Interviewer: A phenylalanine sits amid charged side chains on the helices of our target, the ubiquinol-cytochrome C chaperone from Labrys.

The target sequence is: MFGLFRNRARDAQIARLYDQILAQSRDPALFIEGRVPDTVEGRTDMMLLHLFLLMHRLNDEQGEIREIAQGVCDRFFAELDRAMREMGVGDLAVPKKMRKIADIYTGCSSSYGNALHKPDNEELTQVLLRNVYARDEARLPQARALAGYVRRASNALGDASLASLASGSLPFPTPALGESA

The starting nanobody is: QVQLVESGGGLVQAGGSLRLSCAASRYTLFSFPMAWFRRAPGKEREFVAAISRSGRSTYYADSVKGRFTISRDHAKNTVSLQMNSLRPEDTAVYYCAIGIFLRYTGNEDYYLYWGQGTRVTVSA

Structure prediction before any mutation:
């Protein structure tokens, strides 16, 4: 019984964190001002980006928060699989698309993480231009603005206590993408 | 690419025990669960066991429940399969794999990276 109560609390924390990632990744500013393509691919890119930001913050942590982080990842992929089927992606095609997205996430996590270790946003801008904007140089101003947002989000998550994050509170900033950063 | 390295296969008599081990990079294991599959001679590859990254959730094929235990060692970044009460029908090449999530544990299409396999032979 004791372990069952702890599992229910963890499931609630996972759900709250997942819902905030989903909500933030759907913020209209990303698509309108940020010019992220409002396609299945662009929406997926925003979900992967925000999942990465949480996982990057928690990558070196241990204990209960590590299990919560694993649960958010599990929930993300489970909900993505469900959503594809509900949008009418054929049952035989879903696993291939899921493998592709999981492989993309593995690569993006490395690229975004490496870029965030640098103090300026030049590499982060180029990584976002490649990953989100298909290397379209006309989108360089938007990629730079998005890089500014990503760094602000990473800093906000870094400043948050583990207790606050474990309670299900994600301090994502507002995507202020109207002008280049 | 992630490389998976299995070890611990070999020859064992029926009723005996064997422990398989699989290693992968810690970044991949942080983000993904892991499973064991096996392929017996003349048969299709089948699911054996799966474990979440944290180790708290485990799943087993009916044919191995109560005899096999999947576990992980955080310090070594490995996942292990303890196989007890082995039977001749457990003879197979055993593969470890990185899964996307645990909902479809037996569906190979939901596994991203695979090891080369380790042979287990159980003599009568």
């Amino acid at each position: 019984m004791f372990g069952l109560f702890r599992n229910r609390a963890r499931d609630a924390q996972i759900a709250r964190l997942y819902d905030q990632i989903l909500a933030q990744s759907r913020d209209p500013a990303l698509f309108i001002e940020g010019r992220v393509p409002d396609t299945v691919e662009g929406r997926t890119d925003m979900m992967l980006l925000h999942l990465f930001l949480l996982m990057h913050r928690l990558n070196d942590e241990q204990g209960e928060i590590r299990e919560i982080a694993q649960g958010v990842c599990d929930r993300f992929f489970a909900e993505l699989d469900r959503a594809m089927r509900e949008m009418g992606v054929g049952d035989l095609a879903v696993p291939k698309k899921m493998r592709k997205i999981a492989d993309i996430y593995t690569g993006c996590s490395s690229s975004y993480g490496n870029a965030l270790h640098k103090p300026d946003n030049e590499e982060l801008t180029q990584v976002l231009l490649r990953n989100v904007y298909a290397r379209d140089e006309a989108r360089l101003p938007q990629a730079r603005a998005l890089a500014g947002y990503v760094r602000r989000a990473s800093n906000a998550l870094g400043d948050a206590s583990l207790a606050s994050l474990a309670s299900g509170s994600l301090p994502f900033p507002t995507p202020a993408l109207g002008e280049s950063a | 690419q992630v490389q998976l390295v299995e070890s611990g296969g070999g020859l064992v008599q029926a009723g005996g025990s064997l422990r398989l081990s699989c290693a992968a990079s810690r970044y991949t294991l942080f983000s993904f669960p892991m499973a064991w599959f096996r392929r017996a001679p003349g048969k299709e590859r089948e699911f054996v066991a799966a474990i979440s990254r944290s180790g708290r959730s485990t799943y087993y094929a009916d044919s191995v429940k109560g005899r096999f235990t999947i576990s992980r060692d955080h310090a070594k970044n490995t996942v292990s399969l303890q196989m007890n009460s082995l039977r001749p029908e457990d003879t197979a090449v055993y593969y470890c794999a990185i899964g996307i999530f645990l909902r479809y544990t037996g569906n190979e299409d939901y596994y991203l990276y695979w090891g080369q396999g380790t042979r287990v032979t159980v003599s009568a």

How are its variants judged?

Designer: Every verdict on binding comes from a calculation on a predicted interface, so neither structures nor outcomes are measured. Each trial changes the incumbent, the best binder so far. Numbering is sequential along each chain, not an antibody scheme.

Interviewer: Take leucine 29 to isoleucine with tyrosine 110 to serine. Leu29 in CDR1 has no steady contact; Tyr110 in CDR3 hydrogen-bonds to the target's Asp81 and Arg85 and lies against Pro95 and Met98.

Designer: The pair ranks far worse, with no reliable pose. Serine is probably too short to replace those contacts, though neither change is tested alone.

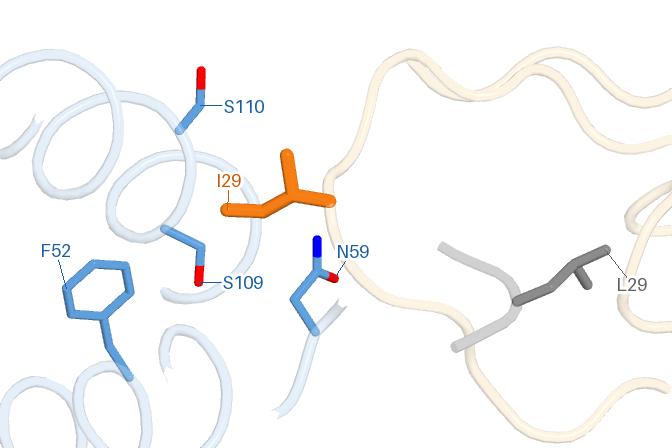
Leucine 29 to isoleucine on the incumbent's pose, old side chain gray and new orange, with target Phe52, Asn59, Ser109 and Ser110 blue. Dashes in these pictures mark polar contacts in a single prediction; some don't hold up in repeat predictions, and the text doesn't count them.

Interviewer: What about leucine 29 to phenylalanine with aspartate 109 to glutamate? Asp109 in CDR3 touches target Pro95 and makes a backbone hydrogen bond with Arg99.

Designer: The calculation strongly favors this, making it the incumbent. Glu109 keeps both contacts and adds a salt bridge to Arg99, plausibly through its longer reach. Phe29 has no steady contact, but nearby Arg26 and Tyr27 gain some, so either change may contribute.

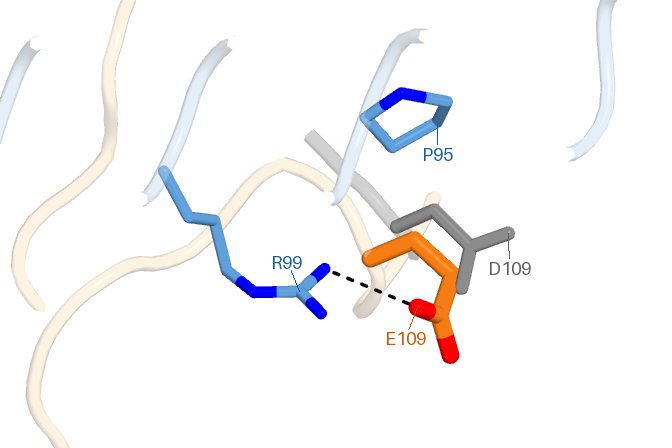
Aspartate 109 to glutamate, with target Pro95 and Arg99.

Interviewer: In CDR2, arginine 53 to alanine with serine 57 to threonine? Arg53 touches target Gln70 and Cys73 and salt-bridges Asp74; Ser57 has no regular partner.

Designer: That is a poorer predicted binder. Ala53 contacts only Gln70, and Thr57 hydrogen-bonds to target Glu67. Losses at position 53 and in CDR1 may outweigh that gain.

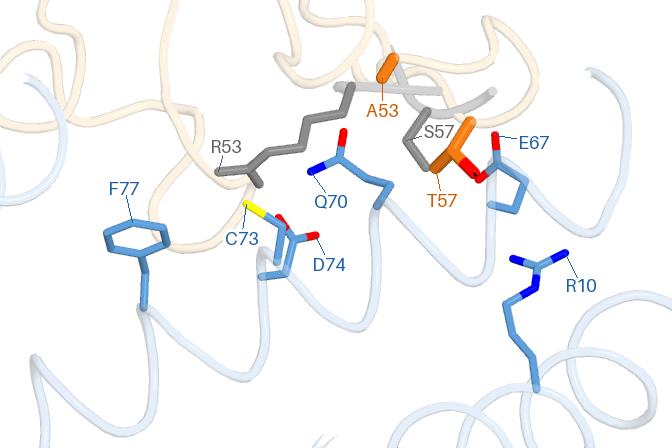
Arginine 53 to alanine and serine 57 to threonine, with target Glu67, Gln70, Cys73 and Asp74.

Interviewer: Serine 54 to asparagine with arginine 103 to tyrosine? Ser54 in CDR2 hydrogen-bonds to target Glu67; Arg103 in CDR3 grazes Asp81.

Designer: It ranks worse. Asn54 keeps that bond and adds a backbone one with target Gln70, while Tyr103 finds no partner. These contacts don't explain the drop, though CDR1 loses some of its own.

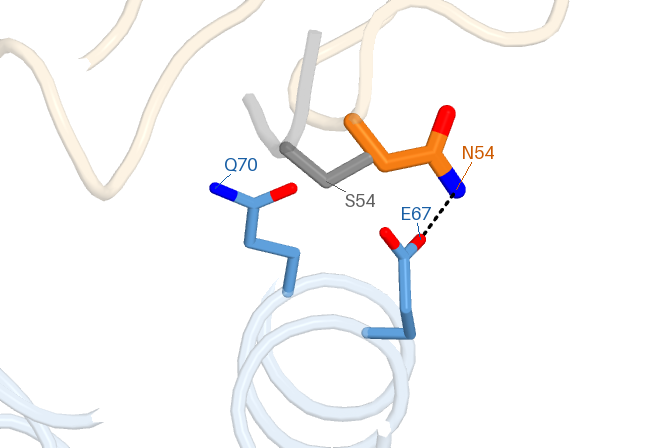
Serine 54 to asparagine, with target Glu67 and Gln70.

Interviewer: In CDR1, tyrosine 27 to asparagine with phenylalanine 32 to asparagine? Tyr27 meets target Phe52, His56, Ser109 and Gly113; Phe32 meets Phe77, Ala102, Tyr105 and Thr106.

Designer: By the model, binding is far less likely. Neither asparagine holds a contact, suggesting that small polar groups cannot cover the surface those rings do.

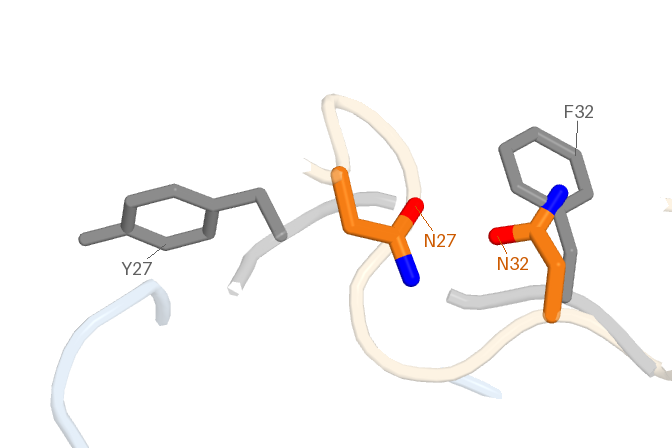
Tyrosine 27 to asparagine and phenylalanine 32 to asparagine, with the old binder laid onto the new pose.

Interviewer: Arginine 26 to serine with tyrosine 110 to tryptophan? Arg26 in CDR1 touches target Asn59 and salt-bridges Asp60; Tyr110 still bonds to Asp81 and Arg85.

Designer: The calculation disfavors it. Ser26 loses contact. Trp110 rests on target Val94, Pro95 and Met98 without either hydrogen bond, so the tyrosine hydroxyl may matter.

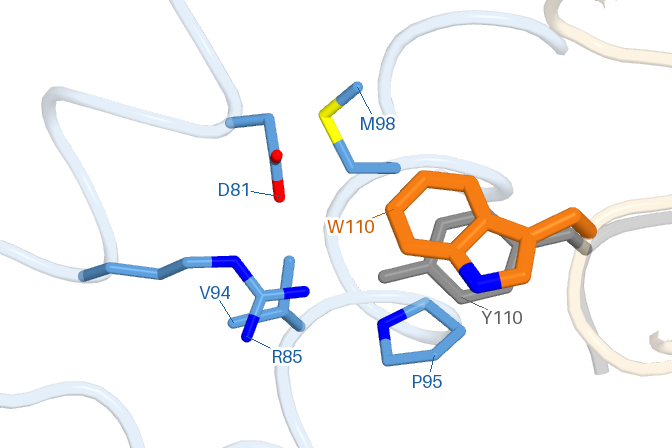
Tyrosine 110 to tryptophan, with target Asp81, Arg85, Val94, Pro95 and Met98.

Interviewer: Tyrosine 104 to lysine with tyrosine 110 to glutamate? Tyr104 in CDR3 only brushes target Asp81 and Arg85, the partners of Tyr110.

Designer: This ranks far worse and cannot be placed with confidence. Glutamate removes the ring and might repel Asp81.

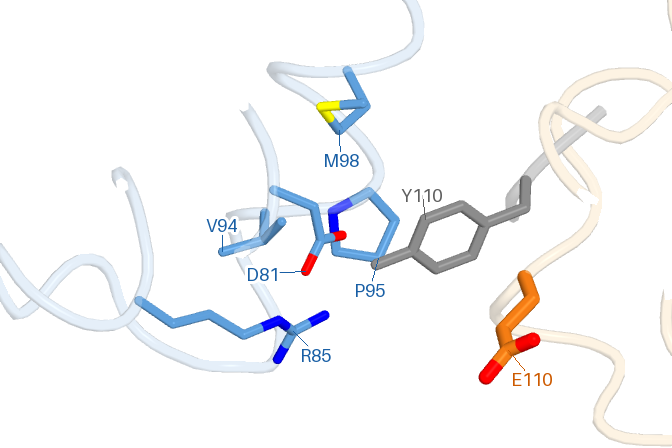
Tyrosine 110 to glutamate, with target Asp81, Arg85, Pro95 and Met98.

Interviewer: Phenylalanine 30 to serine with arginine 53 to glycine? Phe30 in CDR1 lies against target Met55, Leu58, Asn59, Arg66 and Gln70; Arg53 has its bridge to Asp74.

Designer: This better predicted binder becomes the incumbent. Ser30 hydrogen-bonds to Asn59 and, through backbone, Arg66; Gly53 skims Arg66 and Gln70. The binder's Ser31 gains bonds to Asn59 and Gln70. Smaller residues perhaps let the loops settle against the helices, despite the contacts lost.

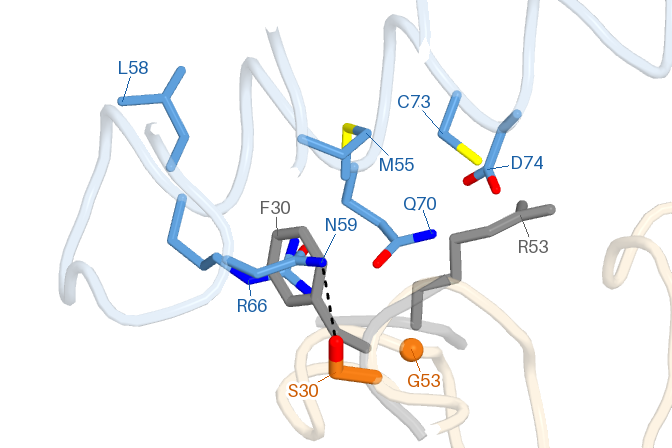
Phenylalanine 30 to serine and arginine 53 to glycine, with target Asn59, Arg66, Gln70 and Asp74.

Interviewer: Arginine 26 to leucine with isoleucine 100 to tryptophan? Arg26 now lacks a steady partner; Ile100 in CDR3 nestles among target Phe77, Met98, Arg99 and Ala102.

Designer: It is strongly disfavored by the calculation, and no dependable pose emerges. Tryptophan is probably too bulky for that spot.

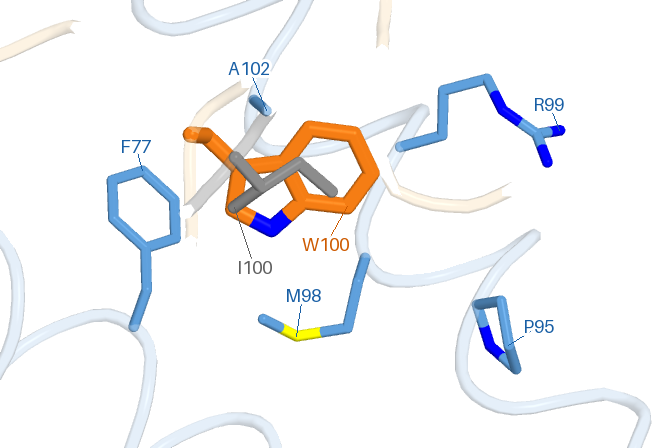
Isoleucine 100 to tryptophan, with target Phe77, Met98, Arg99 and Ala102.

Interviewer: Arginine 56 to tyrosine with tyrosine 110 to threonine? Arg56 in CDR2 salt-bridges target Glu67; Tyr110 engages Asp81, Arg85, Pro95 and Met98.

Designer: That gives a far poorer predicted binder, again without a convincing pose. Threonine has a hydroxyl but presumably lacks tyrosine's reach.

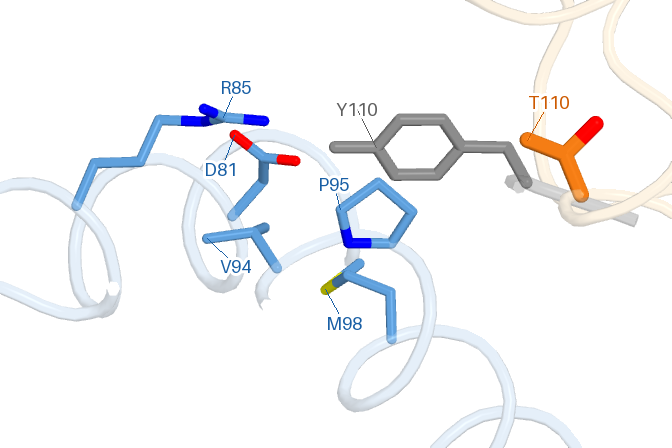
Tyrosine 110 to threonine, with target Asp81, Arg85, Pro95 and Met98.

Interviewer: Serine 30 to arginine with arginine 56 to glycine? Ser30 bonds to target Asn59 and Arg66, and Arg56 pairs with Glu67.

Designer: It ranks about level, so the incumbent stays. Arg30 gains a salt bridge to target Asp60, while Gly56 hardly reaches Glu67. The effects may cancel, or both be small.

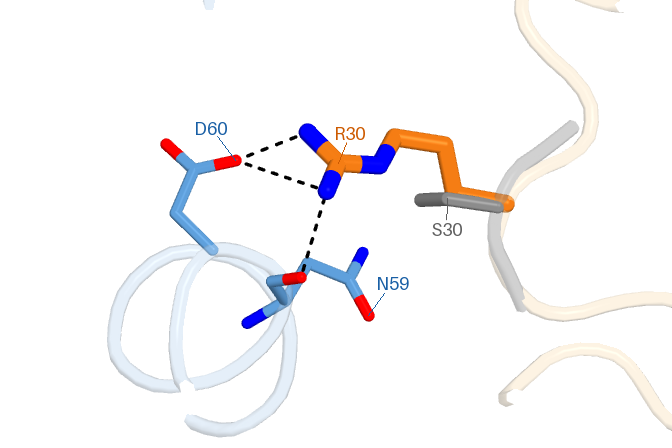
Serine 30 to arginine, with target Asn59 and Asp60.

Interviewer: Serine 31 to asparagine with arginine 56 to histidine? Ser31 in CDR1 bonds to target Asn59 and Gln70; Arg56 still pairs with Glu67.

Designer: The model finds this more likely to bind, and both changes carry forward. Asn31 keeps the bonds and also reaches target Met55; His56 touches Glu67 without a salt bridge. The added packing may help, and the bridge appears dispensable.

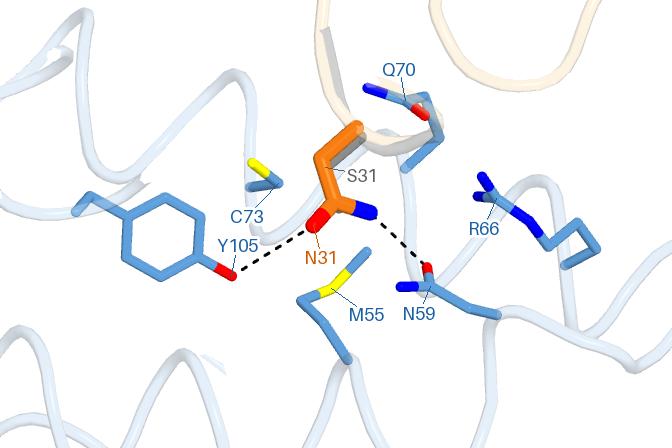
Serine 31 to asparagine, with target Met55, Asn59 and Gln70.

Interviewer: Asparagine 31 to glutamine with glutamate 109 to valine? Asn31 meets target Met55, Asn59 and Gln70; Glu109 meets Pro95 and Arg99.

Designer: The variant ranks far worse. Gln31 loses Met55 and the hydrogen bond to Asn59, and Val109 keeps only Pro95. Excess length at 31, lost charge at 109, or both could be responsible.

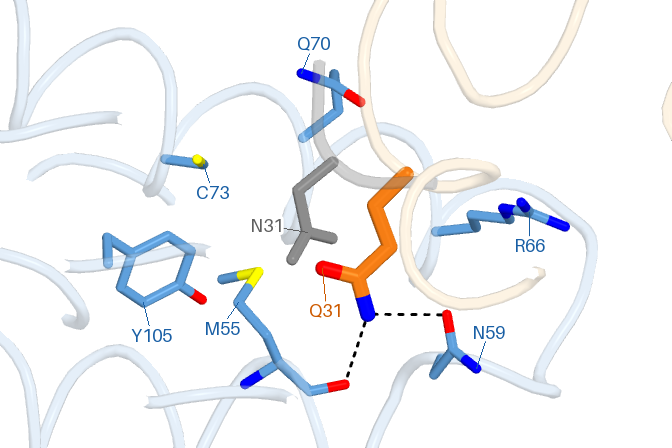
Asparagine 31 to glutamine, with target Met55, Asn59 and Gln70.

Interviewer: Glycine 53 to tyrosine with serine 54 to arginine? Gly53 skims target Arg66 and Gln70; Ser54 rests against both and hydrogen-bonds to Glu67 and, through backbone, Gln70.

Designer: The calculation heavily disfavors them. Tyr53 only grazes Gln70, and Arg54 loses those bonds and sits near Arg66, where like charges probably repel.

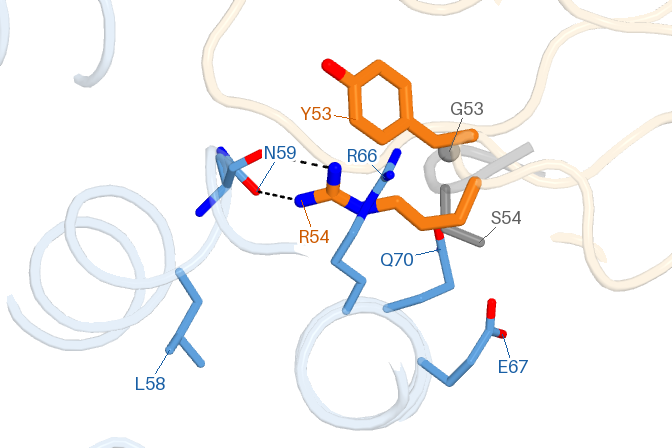
Glycine 53 to tyrosine and serine 54 to arginine, with target Arg66, Glu67 and Gln70.

Interviewer: Serine 54 to glutamate with tyrosine 111 to aspartate? Ser54 has those same partners; Tyr111 in CDR3 brushes target Arg99.

Designer: It is far less likely to bind, by the model, and its pose is uncertain. Glu54 might crowd the helix or repel target Glu67.

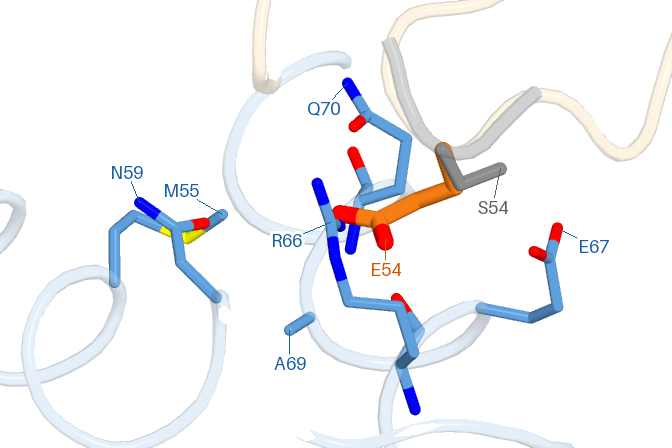
Serine 54 to glutamate on the incumbent's pose, with target Arg66, Glu67 and Gln70.

Interviewer: Glycine 53 to histidine with phenylalanine 101 to methionine? Gly53 lightly touches target Arg66 and Gln70; Phe101 in CDR3 lies against Phe77 and Asp81.

Designer: This is a much poorer predicted binder. His53 meets Gln70, Met101 shifts to target Ala78, and CDR1 sheds contacts. Lost aromatic packing or added bulk at 53 may explain it.

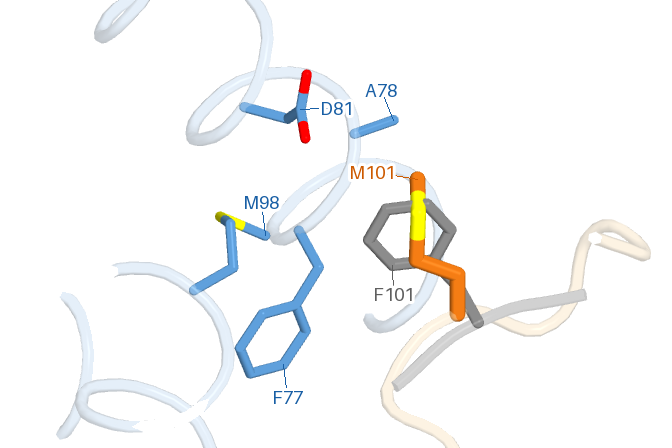
Phenylalanine 101 to methionine, with target Phe77, Ala78 and Asp81.

Interviewer: Which design ranks best overall?

Designer: The one carrying Phe29, Ser30, Asn31, Gly53, His56 and Glu109. It ranks far better than the start, with a confidently predicted interface.

Its sequence is: QVQLVESGGGLVQAGGSLRLSCAASRYTFSNFPMAWFRRAPGKEREFVAAISGSGHSTYYADSVKGRFTISRDHAKNTVSLQMNSLRPEDTAVYYCAIGIFLRYTGNEEYYLYWGQGTRVTVSA

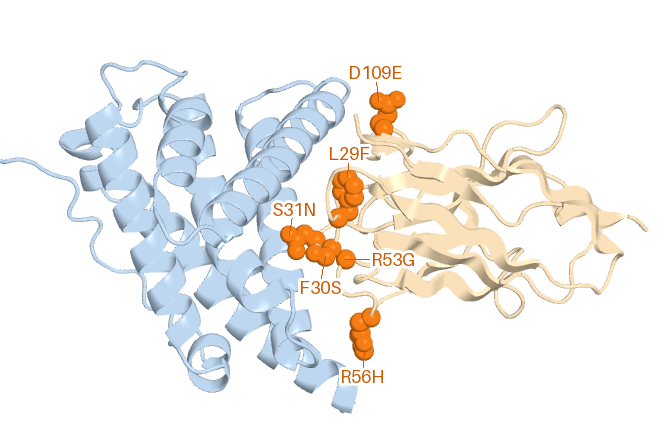
The final complex, target pale blue and binder pale orange, with side chains that differ from the start as orange spheres.

Interviewer: What does this target want from a binder?

Designer: Changes come in pairs, so individual roles are inferred. The predictions favor hydrophobic side chains around target Phe77, supplied by the binder's Phe32, Ile100 and Phe101, with Tyr27 covering nearby helix. They favor tyrosine at binder position 110, combining ring packing with hydrogen bonds to target Asp81 and Arg85, and glutamate at 109, facing target Arg99. The binder's Leu112 and Tyr113 also contact target Asp103 but are never varied.

Along target Asn59 to Gln70, they favor compact binder residues: Asn31, Gly53 and Ser54. Positions 30 and 56 seem more tolerant. The calculations argue against replacing Tyr110, stripping the rings from 27 and 32 together, adding bulk at 53 or 100, and putting either charge at 54, beside target Arg66 and Glu67.